Mutations at the interface of an antibody Fv and a cupin domain

The target was a cupin type-2 domain-containing protein from Bacteroidota. Its site combined a leucine-rich patch with polar strand positions and a histidine-rich loop.

Target sequence: MEPNSLTVLDLGDLTQAVTTYTNLSLAAVNDHVVKVSVMTEPYHWHYHPNSDETFIMIEGVLLIDLETETIELQPGQLVTIPKNRIHRTRPKGERSVNLTVEHSDIETVSVDGAGL

Starting Fv: VH: EVQLLESGGGLVQPGGSLRLSCAASGFIFLIFAMSWVRQAPGKGLEWVSSITGVLRNTYYADSVKGRFTISRDNSKNTLYLQMNSLRAEDTAVYYCARALEQGEGKSLLLDVWGQGTTVTVSS VL: QAVLTQPASLSASPGASASLTCTLRSGISVGGYSIYWYQQKPGSPPQYLLRYYSDSDKQQGSGVPSRFSGSKDASANAGILLISGLQSEDEADYYCMISHNYTNVFGGGTKLTVL

Structure prediction before any mutation:
Amino acid sequence: MEPNSLTVLDLGDLTQAVTTYTNLSLAAVNDHVVKVSVMTEPYHWHYHPNSDETFIMIEGVLLIDLETETIELQPGQLVTIPKNRIHRTRPKGERSVNLTVEHSDIETVSVDGAGL
Amino acid sequence: EVQLLESGGGLVQPGGSLRLSCAASGFIFLIFAMSWVRQAPGKGLEWVSSITGVLRNTYYADSVKGRFTISRDNSKNTLYLQMNSLRAEDTAVYYCARALEQGEGKSLLLDVWGQGTTVTVSS
Amino acid sequence: QAVLTQPASLSASPGASASLTCTLRSGISVGGYSIYWYQQKPGSPPQYLLRYYSDSDKQQGSGVPSRFSGSKDASANAGILLISGLQSEDEADYYCMISHNYTNVFGGGTKLTVL
């Protein structure tokens, strides 16, 4: 079904017209997936019980809140959030673009914002 | 302007087959997930199937698994639904919808819908 | 047992408010899901209205008037669509939806009559 495609994806072309919070699955690498996230608003507190999640910053600034600190991720930087670590993500300004690398079967467990 | 135009509906006997098409325009088709939703006469909405964008992973409602196949041709900006082994309960208006993945929870918002195409399964 | 249950019909007067409920079945907590709402008028496809997860995680659909709003009633395990200042044009079928792991489930729909 899927042909043997060596398709080059341009993140600028894919994301420049995106004006709302959007995730896009771009590539599978074995049992992992590469996604791009365009954030225009925060995502609530959550954790992933079955996958680490690596964030790779592309455009703008991403803030990753943890229970005890906030990580500020600048273009060209990356960080891996271990499984079971409660976090939330938000753009520092109006908009940010990052990649994630995570297990293709990643589960998300939401944590009520009132608990933090 | 985002537009979705379904076609391929018609009258078919039980056990028959149809292929529905949905022509998409006004957005980058490759990167968006797409869905089919149906509505039987006088009834509510029933999600049928979704397919992701670049990766083309497919998902089906239990009621259609093994009988329906969702696919897409990204070079033609067209979504398809191959419907086999049709039953009377498959009679419905079939809507094509653009799906926008929301957050990290694998949620699909169906933000733009076509006008639908009618499938009637009757002997 | 349906995953999402909506009352079949609801009537309300112009200018009043209507509260449409979407109850999740036992074993599925409303707190863990965004509740999506759609409006469908006769002869037309559905239109997205809004999504509600929490007061800090919600979205109004493009062009949807602010008199449409979402909420949850945790004790009833339900999502709620509130339509205030009812107008005759609000007469329609309303569907709730949840989405998880790339699959979607709709409620049965509520026919709202404005008279």

Numbering ran sequentially along each chain; residues labelled VH or VL belonged to the binder, and all others to the target. Initially, VH faced the strand around Asn23 and Leu26 and reached His46, while VL met Glu41 and His44. Every structure and outcome was computed, and none was measured in a laboratory.

1. The first candidate, VH Gly103Leu, replaced a glycine whose backbone hydrogen-bonded to Asn23. With this mutation, the binder was predicted to hold the target about as firmly. The pose shifted and the leucine lay against Tyr21 and Tyr43, perhaps offsetting the lost bond. The starting Fv remained the parent sequence.

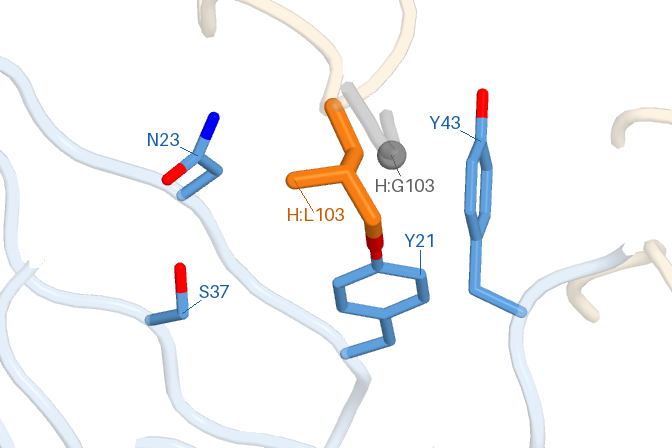
VH Gly103Leu near Tyr21, Asn23 and Tyr43, with the old residue gray, the new one orange and target residues blue. Dashes in these pictures mark polar contacts in a single prediction; the discussion ignores those that don't recur across predictions.

2. VH Ile31Val shortened a side chain touching Leu14 and Leu24, while VH Leu100Ile reshaped one that grazed Thr20 and Thr22. Predicted binding improved. The valine met Leu9 and Leu24, the isoleucine settled against Thr22, and VH Leu30 and VH Phe32 gained contacts. Better packing probably helped, although neither mutation was tested alone. Both entered the parent sequence.

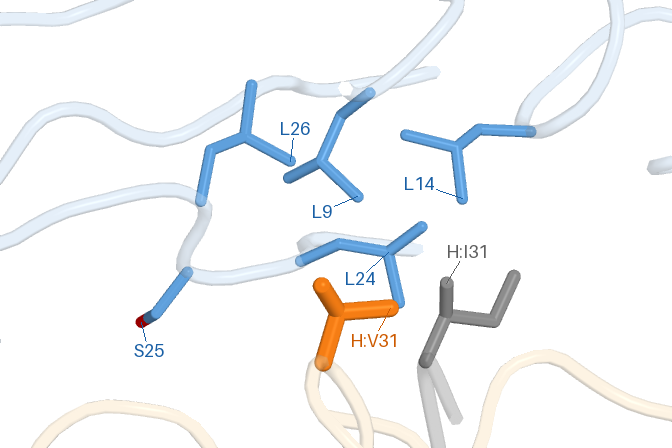
VH Ile31Val among Leu9, Leu14, Leu24 and Leu26.

3. VH Glu104Phe replaced a glutamate hydrogen-bonded to His46, His48 and Thr108; VL Asp57Ser replaced an aspartate bonded to the His44 backbone. The computed effect on binding was roughly neutral. In a shifted pose, the phenylalanine retained only Tyr43 as a partner and the serine bonded to Glu41. Shedding negative charge near Glu53 and Glu41 may have balanced the lost bonds. Neither mutation was kept.

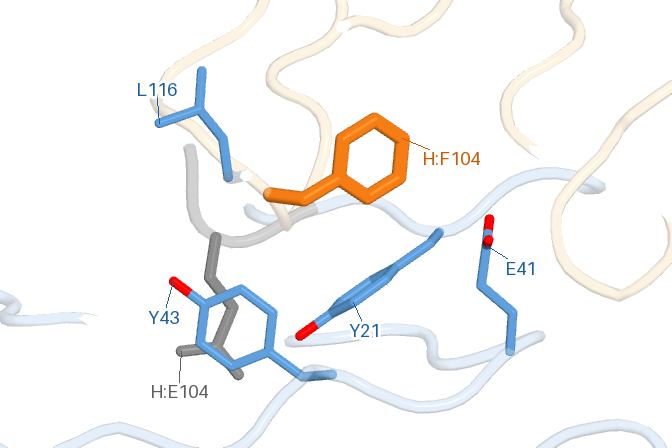
VH Glu104Phe near Tyr21, Glu41 and Tyr43, with the old binder laid onto the new pose.

4. VH Ile100Asn altered the contact with Thr22, and VH Glu101Val removed a glutamate that formed a salt bridge with Lys35 and paired backbones with Asn23. With both, the modelled binder held the target far less firmly. No reliable pose emerged, so lost packing and charge pairing were only plausible causes. The parent sequence stood.

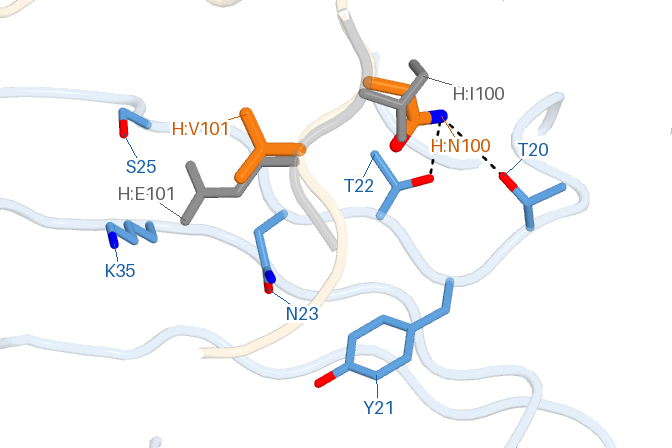
VH Ile100Asn and VH Glu101Val with Thr22, Asn23 and Lys35.

5. VH Gln102Ile removed an amide hydrogen-bonded to the Tyr21 backbone. Predicted binding was essentially preserved. The isoleucine only brushed Tyr21 and Asn23, suggesting that the bond had contributed little. The mutation was not retained.

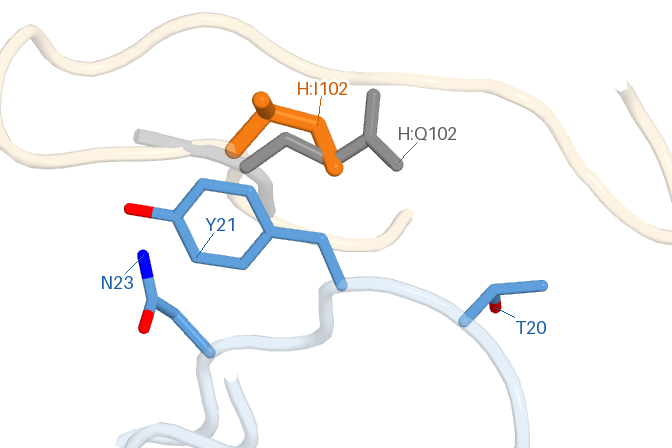
VH Gln102Ile beside Thr20, Tyr21 and Asn23.

6. VH Val54Pro changed a residue resting on Leu26 and Ala27. Judged against the parent sequence, the predicted effect was about neutral. Proline contacted Ser25 and Leu26, apparently serving equally well as a compact nonpolar group. Valine stayed.

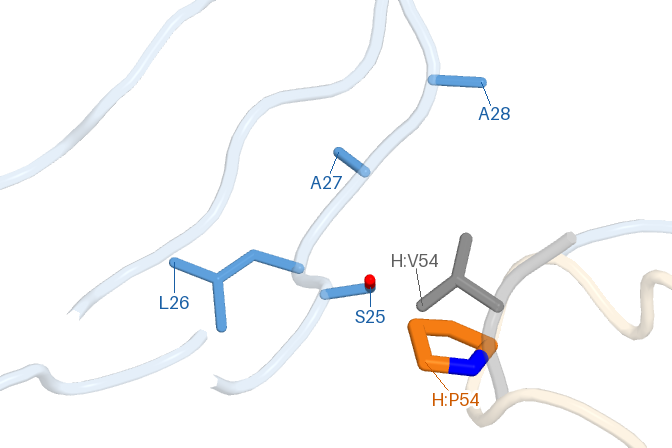
VH Val54Pro alongside Ser25, Leu26 and Ala27.

7. VL Asp57Ala removed the carboxylate that bonded to the His44 backbone and, in the starting Fv, lay near Glu41. With alanine, the binder was predicted to hold the target far more firmly. Its methyl group packed against Glu41, and VH Gln102 gained a hydrogen bond to Thr20. Relief of charge repulsion together with nonpolar packing was a likely explanation. Serine had also removed the charge in candidate 3, but was polar, and the accompanying mutation could have masked a benefit. Alanine joined the parent sequence.

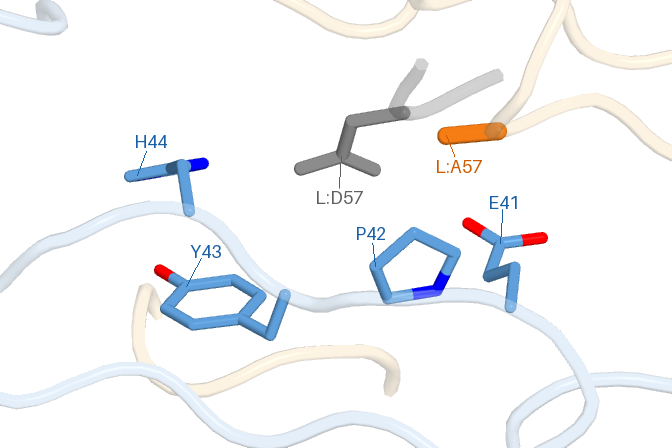
VL Asp57Ala beside the target loop from Glu41 to His44.

8. VH Ile28Thr changed a residue touching Leu14, and VH Ala33Pro one with no persistent target contact. Computed binding improved. The threonine still touched Leu14, the proline made no steady contact, and VH Arg56 gained packing against Glu2. These contacts did not clearly explain the result, although proline might have stiffened CDR-H1. Both mutations were carried forward.

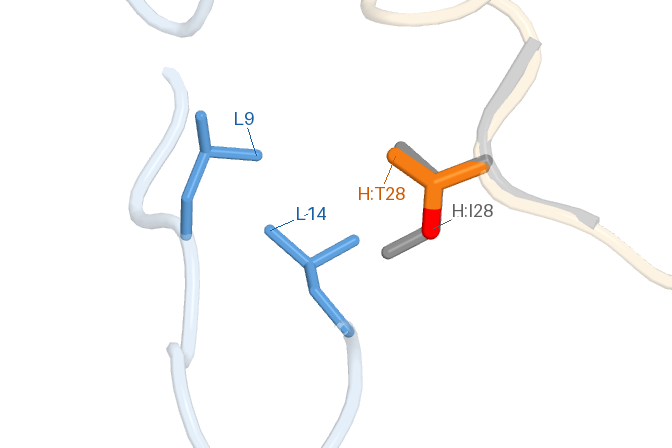
VH Ile28Thr near Leu9 and Leu14.

9. VH Val31Phe enlarged a side chain nestled among Leu9, Leu24 and Leu26, while VL His100Met replaced one lying against Leu116. The predicted effect on binding was approximately neutral. The phenylalanine exchanged Leu24 for Leu14, and the methionine merely grazed Ser110. Gains and losses elsewhere may have cancelled, and the parent sequence was unchanged.

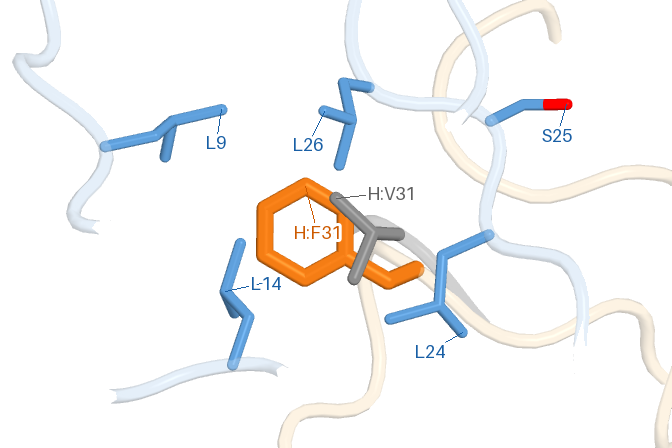
VH Val31Phe among Leu9, Leu14, Leu24 and Leu26.

10. VH Glu101Leu removed the partner of Lys35, and VH Gly103Glu added a charged side chain; both original residues had bonded to Asn23 through their backbones. With this pair, the binder was expected to hold the target far less firmly. It could not be placed with confidence. As in candidate 4, losing the salt bridge was a possible cause, but was not isolated. Both mutations were discarded.

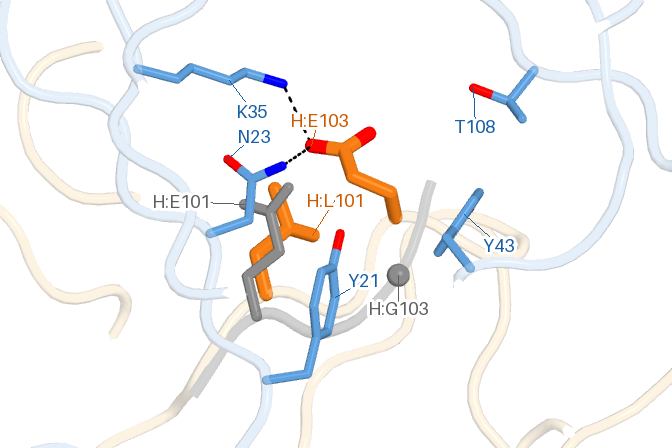
VH Glu101Leu and VH Gly103Glu with Asn23, Lys35 and Tyr43.

11. VH Gly103Lys and VL Gly32Arg replaced glycines whose backbones bonded to Asn23 and Leu116, respectively. Predicted binding was severely impaired. The lysine reached Glu53 to form a salt bridge, but the pose shifted, VH Glu101 lost its backbone pairing with Asn23, and the arginine found no stable partner. The new charge pair probably could not repay those losses. Both glycines stayed.

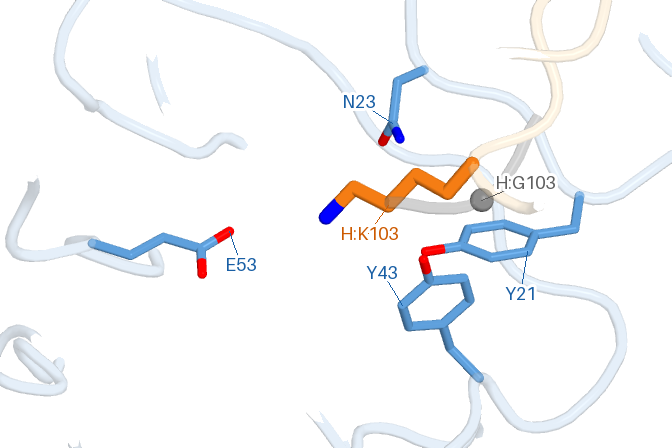
VH Gly103Lys near Tyr21, Asn23, Tyr43 and Glu53.

12. VH Arg56Ile removed a salt bridge to Glu2, and VL Gly32Val changed the glycine paired with the Leu116 backbone. The modelled effect on binding was close to neutral. The isoleucine made no lasting contact, whereas the valine kept the backbone bond and leaned on Gly115 and Leu116. Both changes may have been too peripheral to matter, and neither was adopted.

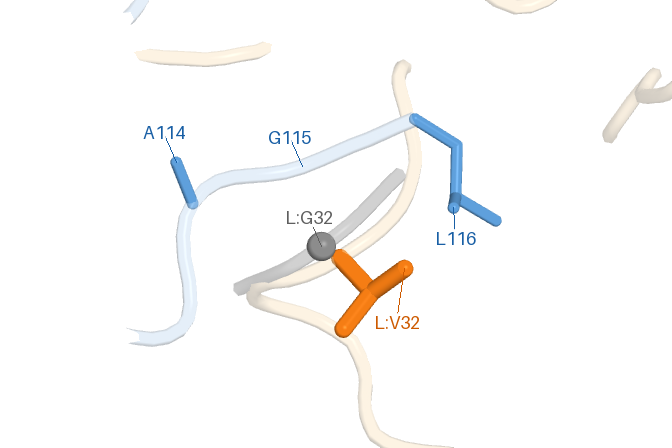
VL Gly32Val beside Ala114, Gly115 and Leu116.

13. VH Glu104Phe replaced a residue contacting Tyr43, His46 and Thr108, and VH Gly105Phe one whose backbone bonded to Tyr43. With these mutations, the binder was predicted to hold the target less firmly. VH Phe104 lay against Tyr21 and Glu41, VH Phe105 met Ser110, and VH Gly103 switched its bond from Asn23 to Tyr43. Adjacent bulky rings probably rearranged CDR-H3. The parent sequence was retained.

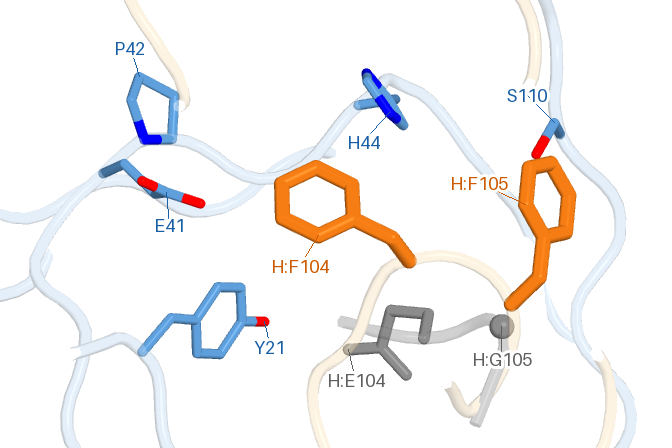
VH Glu104Phe and VH Gly105Phe near Tyr21, Glu41 and Ser110, with the old binder laid onto the new pose.

14. VH Arg56Glu reversed the charge of the residue paired with Glu2. Computed binding was largely preserved. The glutamate scarcely reached Met1, which suggested, with candidate 12, that this salt bridge was dispensable. Arginine remained.

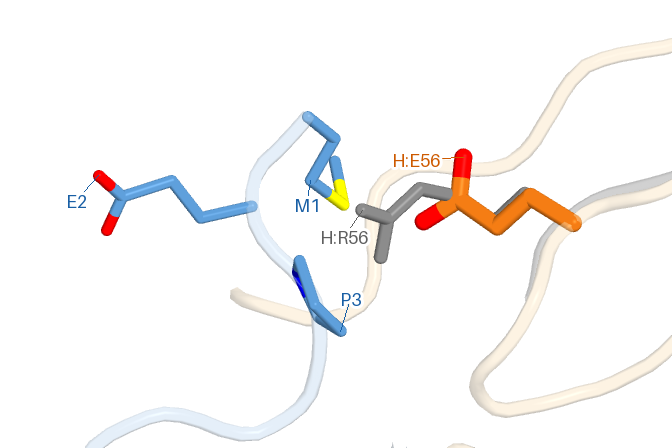
VH Arg56Glu near Met1, Glu2 and Pro3.

The best design was candidate 8, carrying VH Ile28Thr, VH Ile31Val, VH Ala33Pro, VH Leu100Ile and VL Asp57Ala. It was predicted to bind far better than the starting Fv, through a confidently modelled interface.

Final Fv: VH: EVQLLESGGGLVQPGGSLRLSCAASGFTFLVFPMSWVRQAPGKGLEWVSSITGVLRNTYYADSVKGRFTISRDNSKNTLYLQMNSLRAEDTAVYYCARAIEQGEGKSLLLDVWGQGTTVTVSS VL: QAVLTQPASLSASPGASASLTCTLRSGISVGGYSIYWYQQKPGSPPQYLLRYYSDSAKQQGSGVPSRFSGSKDASANAGILLISGLQSEDEADYYCMISHNYTNVFGGGTKLTVL

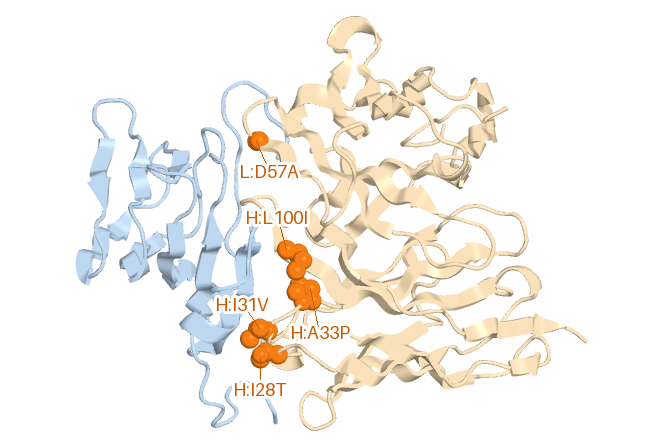
The final complex, with the target pale blue, the binder pale orange and side chains differing from the start as orange spheres.

Overall, the predictions favored nonpolar side chains at VH 31 and VH 54 against the leucine-rich patch, isoleucine at VH 100 against Thr22, and, most clearly, a small nonpolar residue rather than an acid at VL 57 beside Glu41. CDR-H3 appeared to carry the polar core, with VH Glu101 engaging Lys35 and Asn23, and the backbone of VH 103 to 105 bonding to Asn23, Thr108 and Tyr43. VH 56 and VH 102 tolerated substitution, and VH 103 accepted leucine. The changes to avoid, each seen only in paired mutations, were a nonpolar residue at VH 101, a charge at VH 103, and aromatic rings at both VH 104 and VH 105.